The site on this THUMP domain-containing protein from Nitrososphaerota posed a mixed chemical problem. Its largely β-strand surface set lysines and arginines among leucines and aromatic rings, so a binder had to accommodate charged and oily groups side by side. All structures and binding effects described here were computed, and only experiments could confirm them.

Target sequence: MNDPINKLRLVCKLRGRAEVRDEELLSKFLSENWKVNGRIAELDGSTVKLLSLNPSRDEFMLTLNLKKPEHLENLVKSIARECWYIDIYYNFRGDEARRVAETLRIGFEEKGVFELRLSGARLKVSAYPSFKALTVSYRVGWAEVSKNIVLKVHKKLCGAPKSSILSKMMGWRR

Starting binder, a 64-residue minibinder: MERVRRLLKELIPKFREIIRQHGEPIPTVFFDLAHDYIKSKGVDLSEEEFQPYFREFMRELQSS

The two are predicted to dock like this:
């Protein structure tokens, strides 16, 4: 089957433990642009959902379904002041994991953890070949968020370059 | 339901091998892999419904 689930998640390590219930966390931390309803927030077709895998920790986790890449950067900027750091996780599977491995020049059958640089970010890549899965992650702090690093990395990982137009233009050189 | 727990127990050896190779578990990744596994076996739980089973599984996975 060739339609695996891709997951994009953010983990914020909170600067301080707040007396904020999970149901109020998004409304307190996200900018006004996001329409918040409890554990779910929306912006122009993109959704953010609060996911709690580790109760009673100084962190929270978001699952993102994005319609526009710019919404990732908007979201990260919205919460960055509340976080010591934000870890961004891409969980690719199947054909998408293979495509991303090719983009990053990593053998898809290789096991383990790899580090590489992309668009100014230091990526950690974890390969799980027995599950046909690849995880790409990196960390940003408040100081790094003001650049477009998050958007650049997202476009590189989730946008595949197509060169068919360029190939035809090169053939026109006679 | 005991079926979800049984299915997750099948993943323990593979997940322990991943931890041994990679060092530490990445909870979001293990969540996704485990959730997909039970779905492939016919158990279609929402992420919210799956969370308590996954938390229990992670405790078992990390115990000696």
């Amino acid at each position: 089957m060739n339609d695996p689930i891709n997951k994009l998640r953010l983990v914020c390590k909170l600067r301080g433990r707040a007396e904020v219930r999970d149901e109020e966390l998004l409304s307190k931390f996200l900018s006004e642009n996001w329409k918040v309803n409890g554990r779910i927030a929306e912006l122009d077709g993109s959704t953010v959902k609060l996911l709690s895998l580790n109760p009673s920790r100084d962190e929270f986790m978001l699952t993102l379904n994005l319609k526009k890449p710019e919404h990732l950067e908007n979201l990260v900027k919205s919460i960055a002041r509340e976080c010591w750091y934000i870890d961004i996780y891409y969980n690719f599977r199947g054909d998408e994991a293979r495509r991303v491995a090719e983009t990053l020049r990593i053998g898809f059958e290789e096991k383990g953890v790899f580090e590489l640089r992309l668009s100014g970010a230091r990526l950690k890549v974890s390969a799980y070949p027995s599950f046909k899965a690849l995880t790409v992650s990196y960390r940003v702090g408040w100081a790094e968020v003001s650049k477009n690093i998050v958007l650049k990395v997202h476009k590189k990982l989730c946008g595949a370059p197509k060169s068919s137009i360029l190939s035809k233009m090169m053939g026109w050189r006679r | 339901m005991e079926r979800v727990r049984r299915l997750l127990k099948e993943l323990i050896p593979k997940f322990r091998e991943i931890i041994r190779q990679h060092g530490e578990p990445i909870p979001t990744v293990f969540f996704d892999l485990a959730h997909d596994y039970i779905k492939s076996k016919g158990v279609d739980l929402s992420e919210e419904e799956f969370q308590p089973y996954f938390r229990e599984f992670m405790r078992e996975l990390q115990s000696s």

The binder's first helix lay against the target's Tyr128 and Phe131, its second crossed the strands near Arg9, and its third reached the target's Leu51 and Ser52. Each design was made from, and compared with, the best one so far, called the baseline. All mutations were in the binder.

The first design had glutamate in place of Ile26 and asparagine in place of Asp36. Predicted affinity was essentially unchanged, and the baseline stayed. In the loop after the first helix, Glu26 still touched the target's Tyr89 but sat near the like charge of its Asp87. Asn36, in the second helix, traded a salt bridge with the target's Arg93 for packing against Arg93 and Ile5. A new hydrogen bond from binder Gln21 to target Lys111 may have offset these costs.

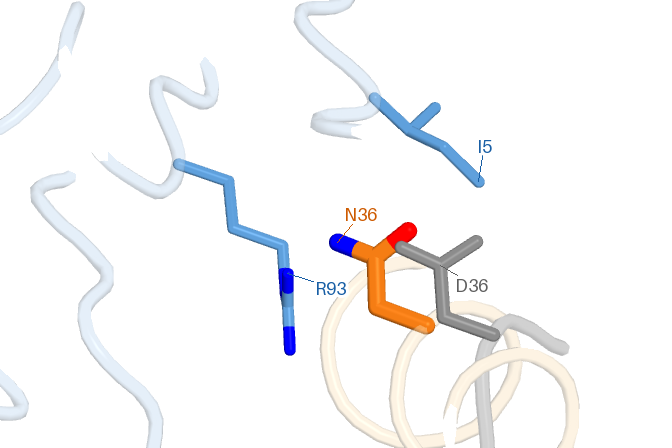
Asparagine in place of Asp36 near target Ile5 and Arg93, with the old side chain gray, the new one orange and target residues blue. Here and below, any dashes link polar atoms that lie close in one sampled model; some don't hold up in repeat predictions, and the text doesn't count them.

With tyrosine in place of Leu33 and threonine in place of Glu47, the design was far less likely to bind, by the model, and was dropped. No reliable pose emerged. Leu33, in the second helix, had rested on the target's Phe131, where tyrosine may have been too bulky. In the third helix, neutral threonine could not replace the salt bridges from Glu47 to the target's Lys7 and Arg9.

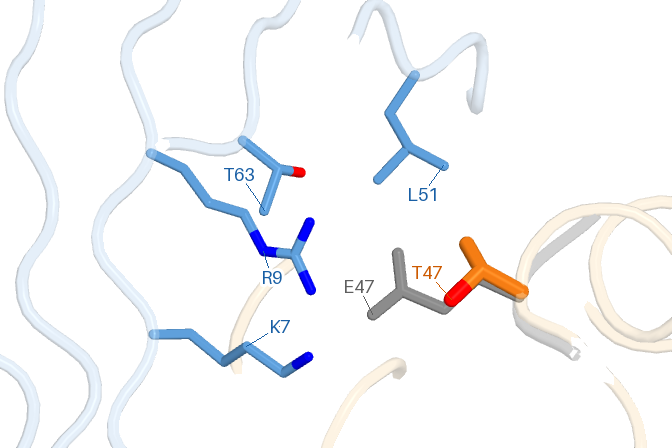
Threonine in place of Glu47, overlaid on the baseline pose beside target Lys7 and Arg9.

Glutamate in place of Gln21 and leucine in place of Gln51 were together expected to enhance affinity, and became part of the baseline. Gln21, in the first helix, had only grazed the target's Lys111. Glu21 formed a salt bridge with it, as did the binder's Glu17. In the third helix, the new leucine lay against the target's Leu51 and Leu53, where glutamine had met Leu51 and Ser52. Either the charge pairing or the hydrophobic match could have supplied the gain.

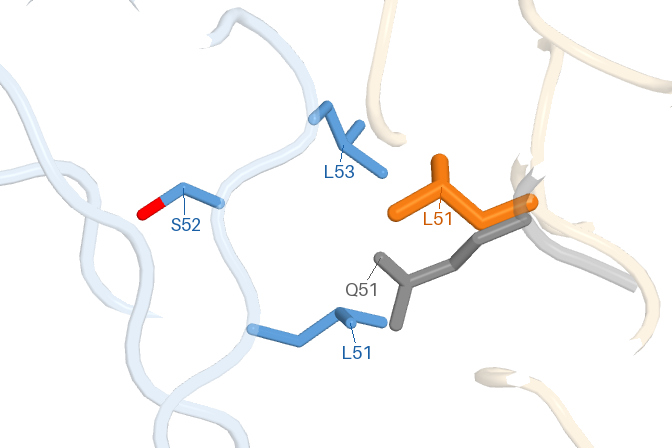
Leucine in place of Gln51, with target Leu51, Ser52 and Leu53.

A design with aspartate in place of Thr28, glutamate in place of Asp32 and glutamine in place of Leu51 was far inferior by the score. It had no dependable pose and was discarded. In the second helix, Thr28 had touched the target's Met61, an unpromising neighbor for a charge, while Asp32 had bonded to the target's Arg9, Asn91 and Arg93, an arrangement a longer acid might upset. Glutamine also undid the leucine pairing.

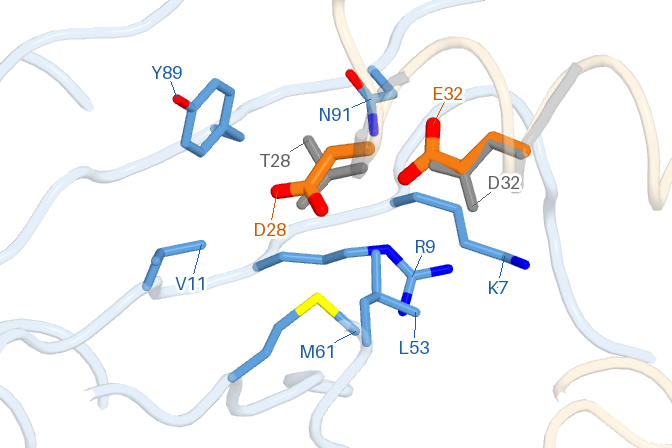
Aspartate in place of Thr28 and glutamate in place of Asp32, overlaid on the baseline pose near target Arg9, Met61 and Asn91.

Predicted affinity was higher with glutamine in place of Pro25 and aspartate in place of Glu47, and both were kept. Neither residue at loop position 25 made lasting contact. The shorter Asp47 held the salt bridge to the target's Arg9 but lost the one to Lys7. The benefit may have been indirect, since binder Glu24 now paired with target Lys124, and binder Val29 and Asp32 settled against target Tyr89 and Asn91, respectively.

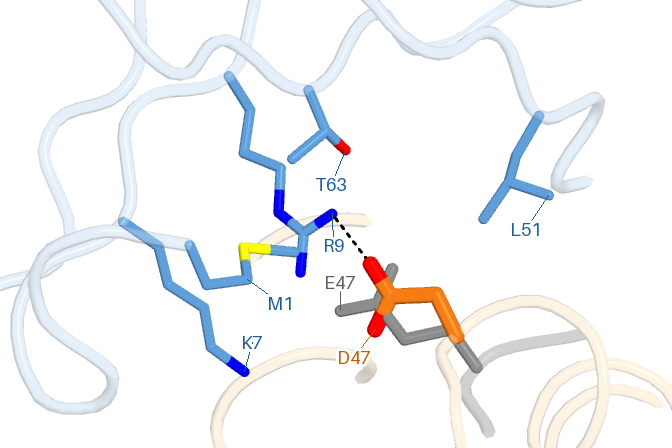
Aspartate in place of Glu47, with target Lys7 and Arg9.

Aspartate in place of Glu24 and valine in place of Phe31 made binding much less likely, by the model, and were rejected. The complex could not be placed with confidence. Phe31, in the second helix, had covered the target's Arg9, Leu51 and Leu53, a span valine was probably too small to fill. Shortening Glu24 may also have strained its salt bridge to the target's Lys124.

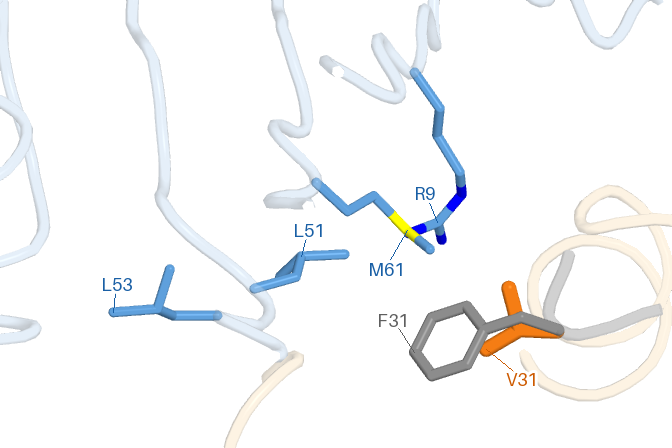
Valine in place of Phe31, with target Arg9, Leu51 and Leu53.

For aspartate in place of Glu21 with isoleucine in place of Phe31, predicted affinity was much lower, so the baseline stood. Asp21 preserved the contacts with the target's Lys111. Ile31 touched the target's Arg9 and Met61 but missed both leucines, and the binder's Thr28, Val29 and Leu33 each lost packing. This suggested that hydrophobicity without the ring's reach was insufficient.

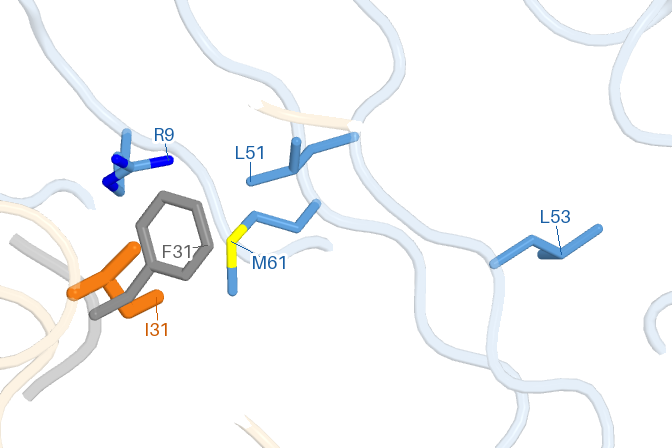
Isoleucine in place of Phe31, with target Arg9, Leu51, Leu53 and Met61.

Another design carried proline in place of Ile26, proline in place of Asp32 and asparagine in place of Arg55. These were expected to reduce affinity sharply and were not adopted. No trustworthy pose was found. Ile26 had lain on the target's Tyr89, and Arg55, in the third helix, had hydrogen-bonded to the backbone of the target's Ser52 and Leu53. Pro32 removed the acid facing the target's Arg9 and may have distorted the second helix.

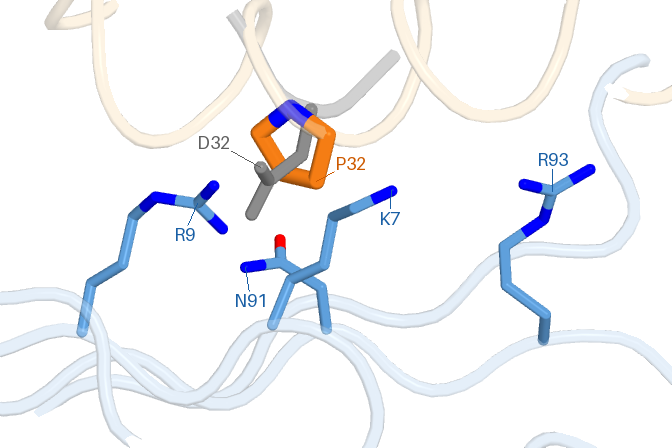
Proline in place of Asp32, with target Arg9, Asn91 and Arg93.

Arginine in place of Glu21 and glutamine in place of Phe31 gave a design greatly inferior by the score, which was set aside. Its pose was uncertain, but arginine would have faced the positive charge of the target's Lys111, and glutamine would have offered the target's leucines a polar amide.

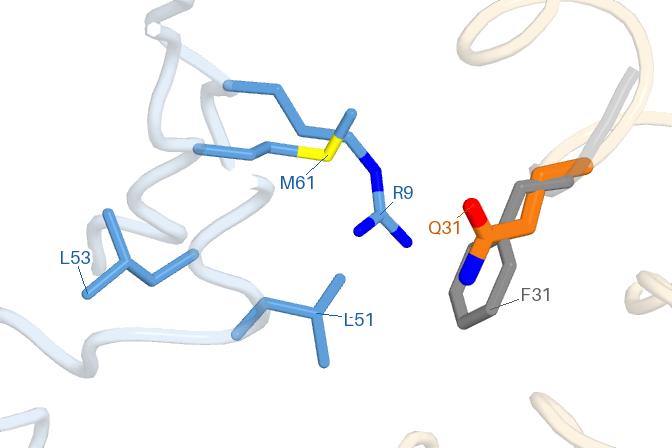
Glutamine in place of Phe31, with target Arg9, Leu51 and Leu53.

With glutamine in place of Glu21, tyrosine in place of Phe31 and glutamate in place of Leu33, predicted affinity fell steeply, and none was retained. There was no credible pose to inspect. The mutations removed a charge partner for the target's Lys111, added a hydroxyl near its leucines and put an acid where Leu33 had met its Tyr128 and Phe131. Tyrosine's own effect could not be separated.

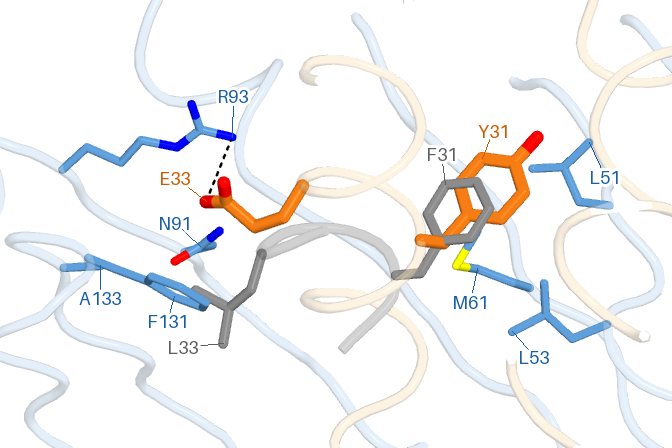
Tyrosine in place of Phe31 and glutamate in place of Leu33, with target Leu51, Leu53 and Phe131.

The design with tyrosine in place of Lys14 and tyrosine in place of Leu33 was much less likely to bind, by the model. It lacked a convincing pose and was abandoned. Lys14, in the first helix, and Leu33 had both touched the target's Phe131, so the added rings may have crowded it.

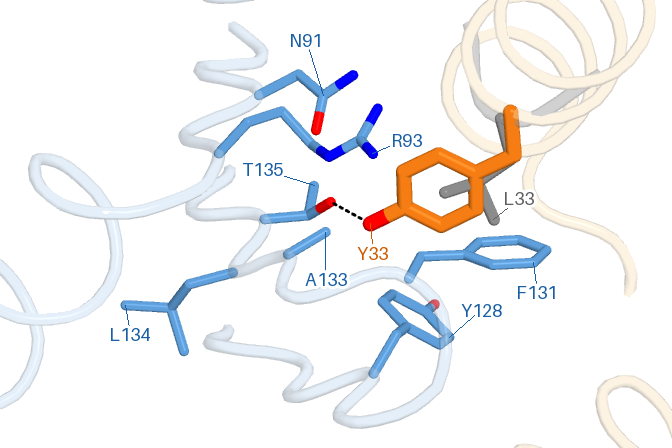
Tyrosine in place of Leu33, with target Tyr128 and Phe131.

Aspartate in place of Glu21, lysine in place of Glu48 and histidine in place of Leu51 were expected to reduce affinity greatly, leaving the baseline as it was. Asp21 again paired with the target's Lys111, and His51 still met the target's leucines, though with a more polar group. Glu48, in the third helix, had formed a salt bridge with the target's Lys49, whereas Lys48 had no stable partner, plausibly through repulsion. Binder Arg55 also lost its bond to target Ser52.

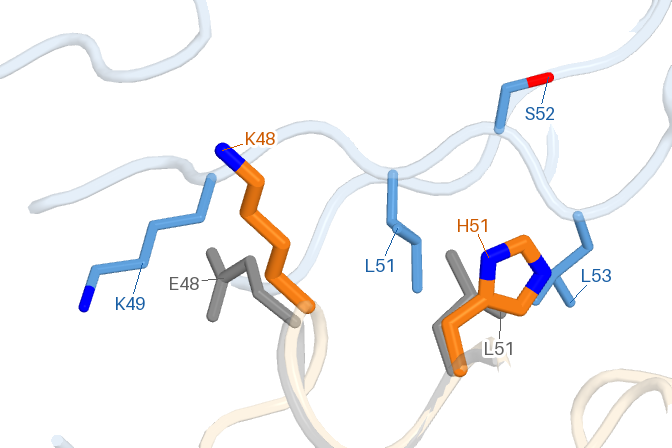
Histidine in place of Leu51 and lysine in place of Glu48, with target Lys49, Leu51 and Leu53.

Methionine in place of His22 and valine in place of Thr28 proved superior by the score and were carried forward. At the end of the first helix, Met22 kept histidine's packing on the target's Gly112, Val113 and Tyr128, exchanging Ser126 for Lys111. Val28 retained the target's Val11 and Tyr89 and added Arg9. Both mutations replaced polar groups at largely nonpolar contacts, which may explain the gain.

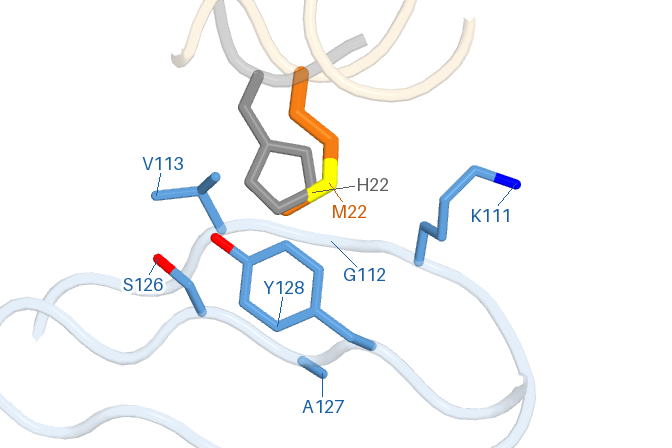
Methionine in place of His22, with target Lys111, Gly112, Val113 and Tyr128.

With glutamate in place of Lys14, proline in place of Ile26 and aspartate in place of Ser40, the design was more likely to bind, by the model, and became the baseline. Glu14 stayed on the target's Phe131 and added a hydrogen bond to its Ser130. Pro26 preserved the contact with the target's Tyr89, so proline there was unlikely to have caused the earlier large loss alone. In the second helix, Asp40 formed a salt bridge with the target's Arg93, where serine had made no consistent contact. These gains apparently outweighed binder Glu24 losing target Lys124 and Ser126.

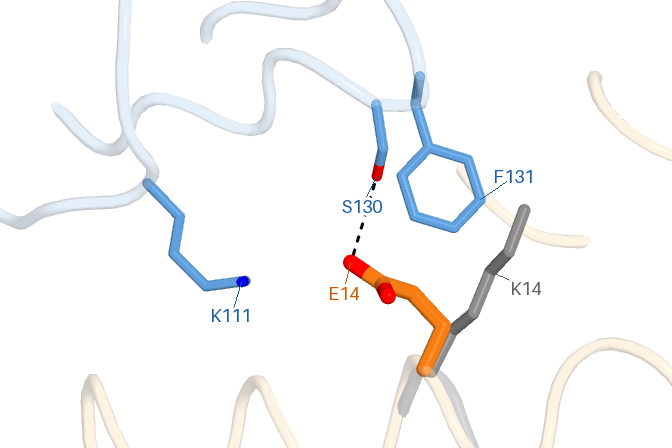
Glutamate in place of Lys14, with target Lys111, Ser130 and Phe131.

Predicted affinity was lower for asparagine in place of Gln25 with glutamate in place of Asp47, and neither was kept. Gln25 had by then come to pack on and hydrogen-bond to the target's Tyr128, and asparagine retained only the bond. Glu47 regained the salt bridge to the target's Lys7, while binder Asp36 lost its bond to target Asn6. These mixed changes did not clearly explain the decline.

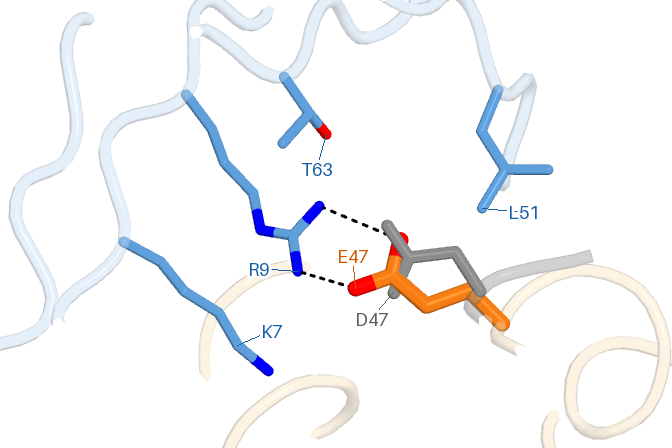
Glutamate in place of Asp47, with target Lys7 and Arg9.

Phenylalanine in place of His35, serine in place of Asp40 and lysine in place of Arg55 yielded a design inferior by the score, which was not pursued. Position 35, in the second helix, hardly reached the target with either ring. Ser40 gave up the salt bridge to the target's Arg93. Lys55 lost the backbone bonds to the target's Ser52 and Leu53, perhaps because it lacked arginine's broad hydrogen-bonding group.

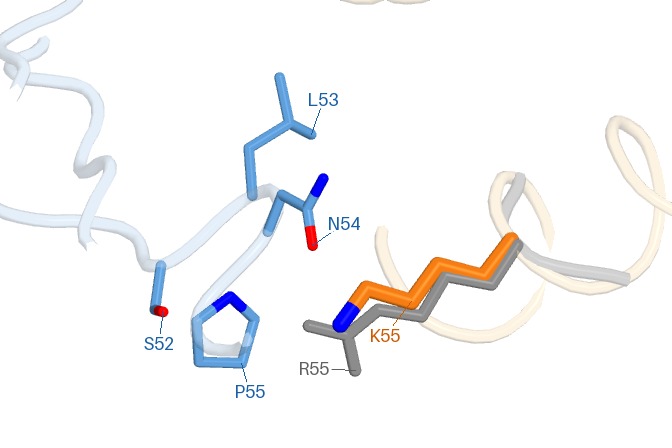
Lysine in place of Arg55, with target Ser52, Leu53 and Pro55.

Isoleucine in place of Leu11, serine in place of Met22 and glutamine in place of Asp36 were expected to reduce affinity, and the baseline held. Ile11, in the first helix, touched the target's Phe131 as leucine had. Ser22 only brushed the target's Gly112 and Val113, leaving most of methionine's footprint uncovered. Gln36 stayed against the target's Arg93 but lost the hydrogen bond to Asn6 and the salt bridge to Lys7.

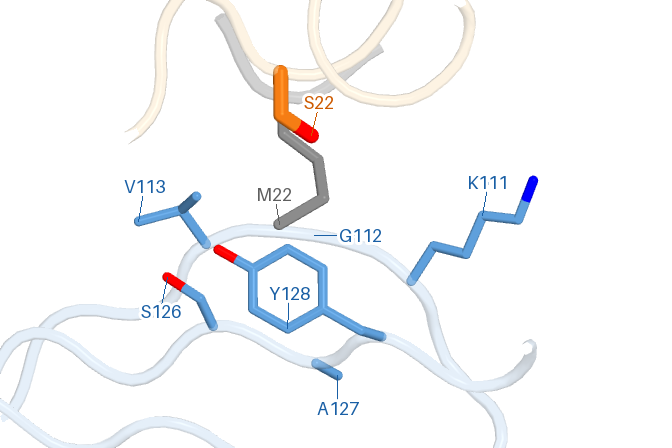
Serine in place of Met22, with target Gly112, Val113 and Tyr128.

The best design overall was the one that introduced Glu14, Pro26 and Asp40, having inherited Glu21, Met22, Gln25, Val28, Asp47 and Leu51. It was far superior to the start by the score, and its interface was predicted with confidence.

Final binder: MERVRRLLKELIPEFREIIREMGEQPPVVFFDLAHDYIKDKGVDLSDEEFLPYFREFMRELQSS

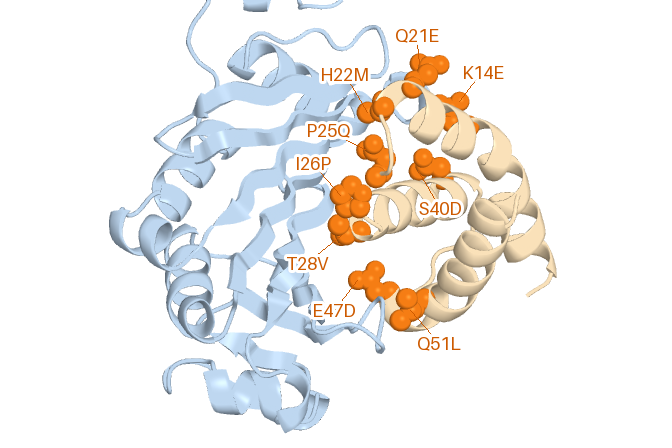
The final complex, with the target pale blue, the binder pale orange and side chains that differ from the start as orange spheres.

Because mutations always came in groups, preferences at single positions remained inferences. The predictions favored hydrophobic binder residues fitted to each patch: Phe31 and Leu51 at the target's leucine-bearing strand and loop, Val28 by its Val11 and Tyr89, Met22 across its Val113 and Tyr128, and Leu33 against its Tyr128 and Phe131. Around these they favored acids, with Glu21 facing the target's Lys111, Asp32, Asp36 and Asp47 serving its Lys7 and Arg9, and Asp40 facing its Arg93. Hydrogen bonds from binder Glu14, Gln25 and Arg55 to the target's Ser130, Tyr128 and Ser52–Leu53 backbone, respectively, completed the interface. The predictions argued against replacing Phe31, putting tyrosine or an acid at position 33, shrinking Met22, placing proline at position 32, or turning positive charges toward the target's lysines.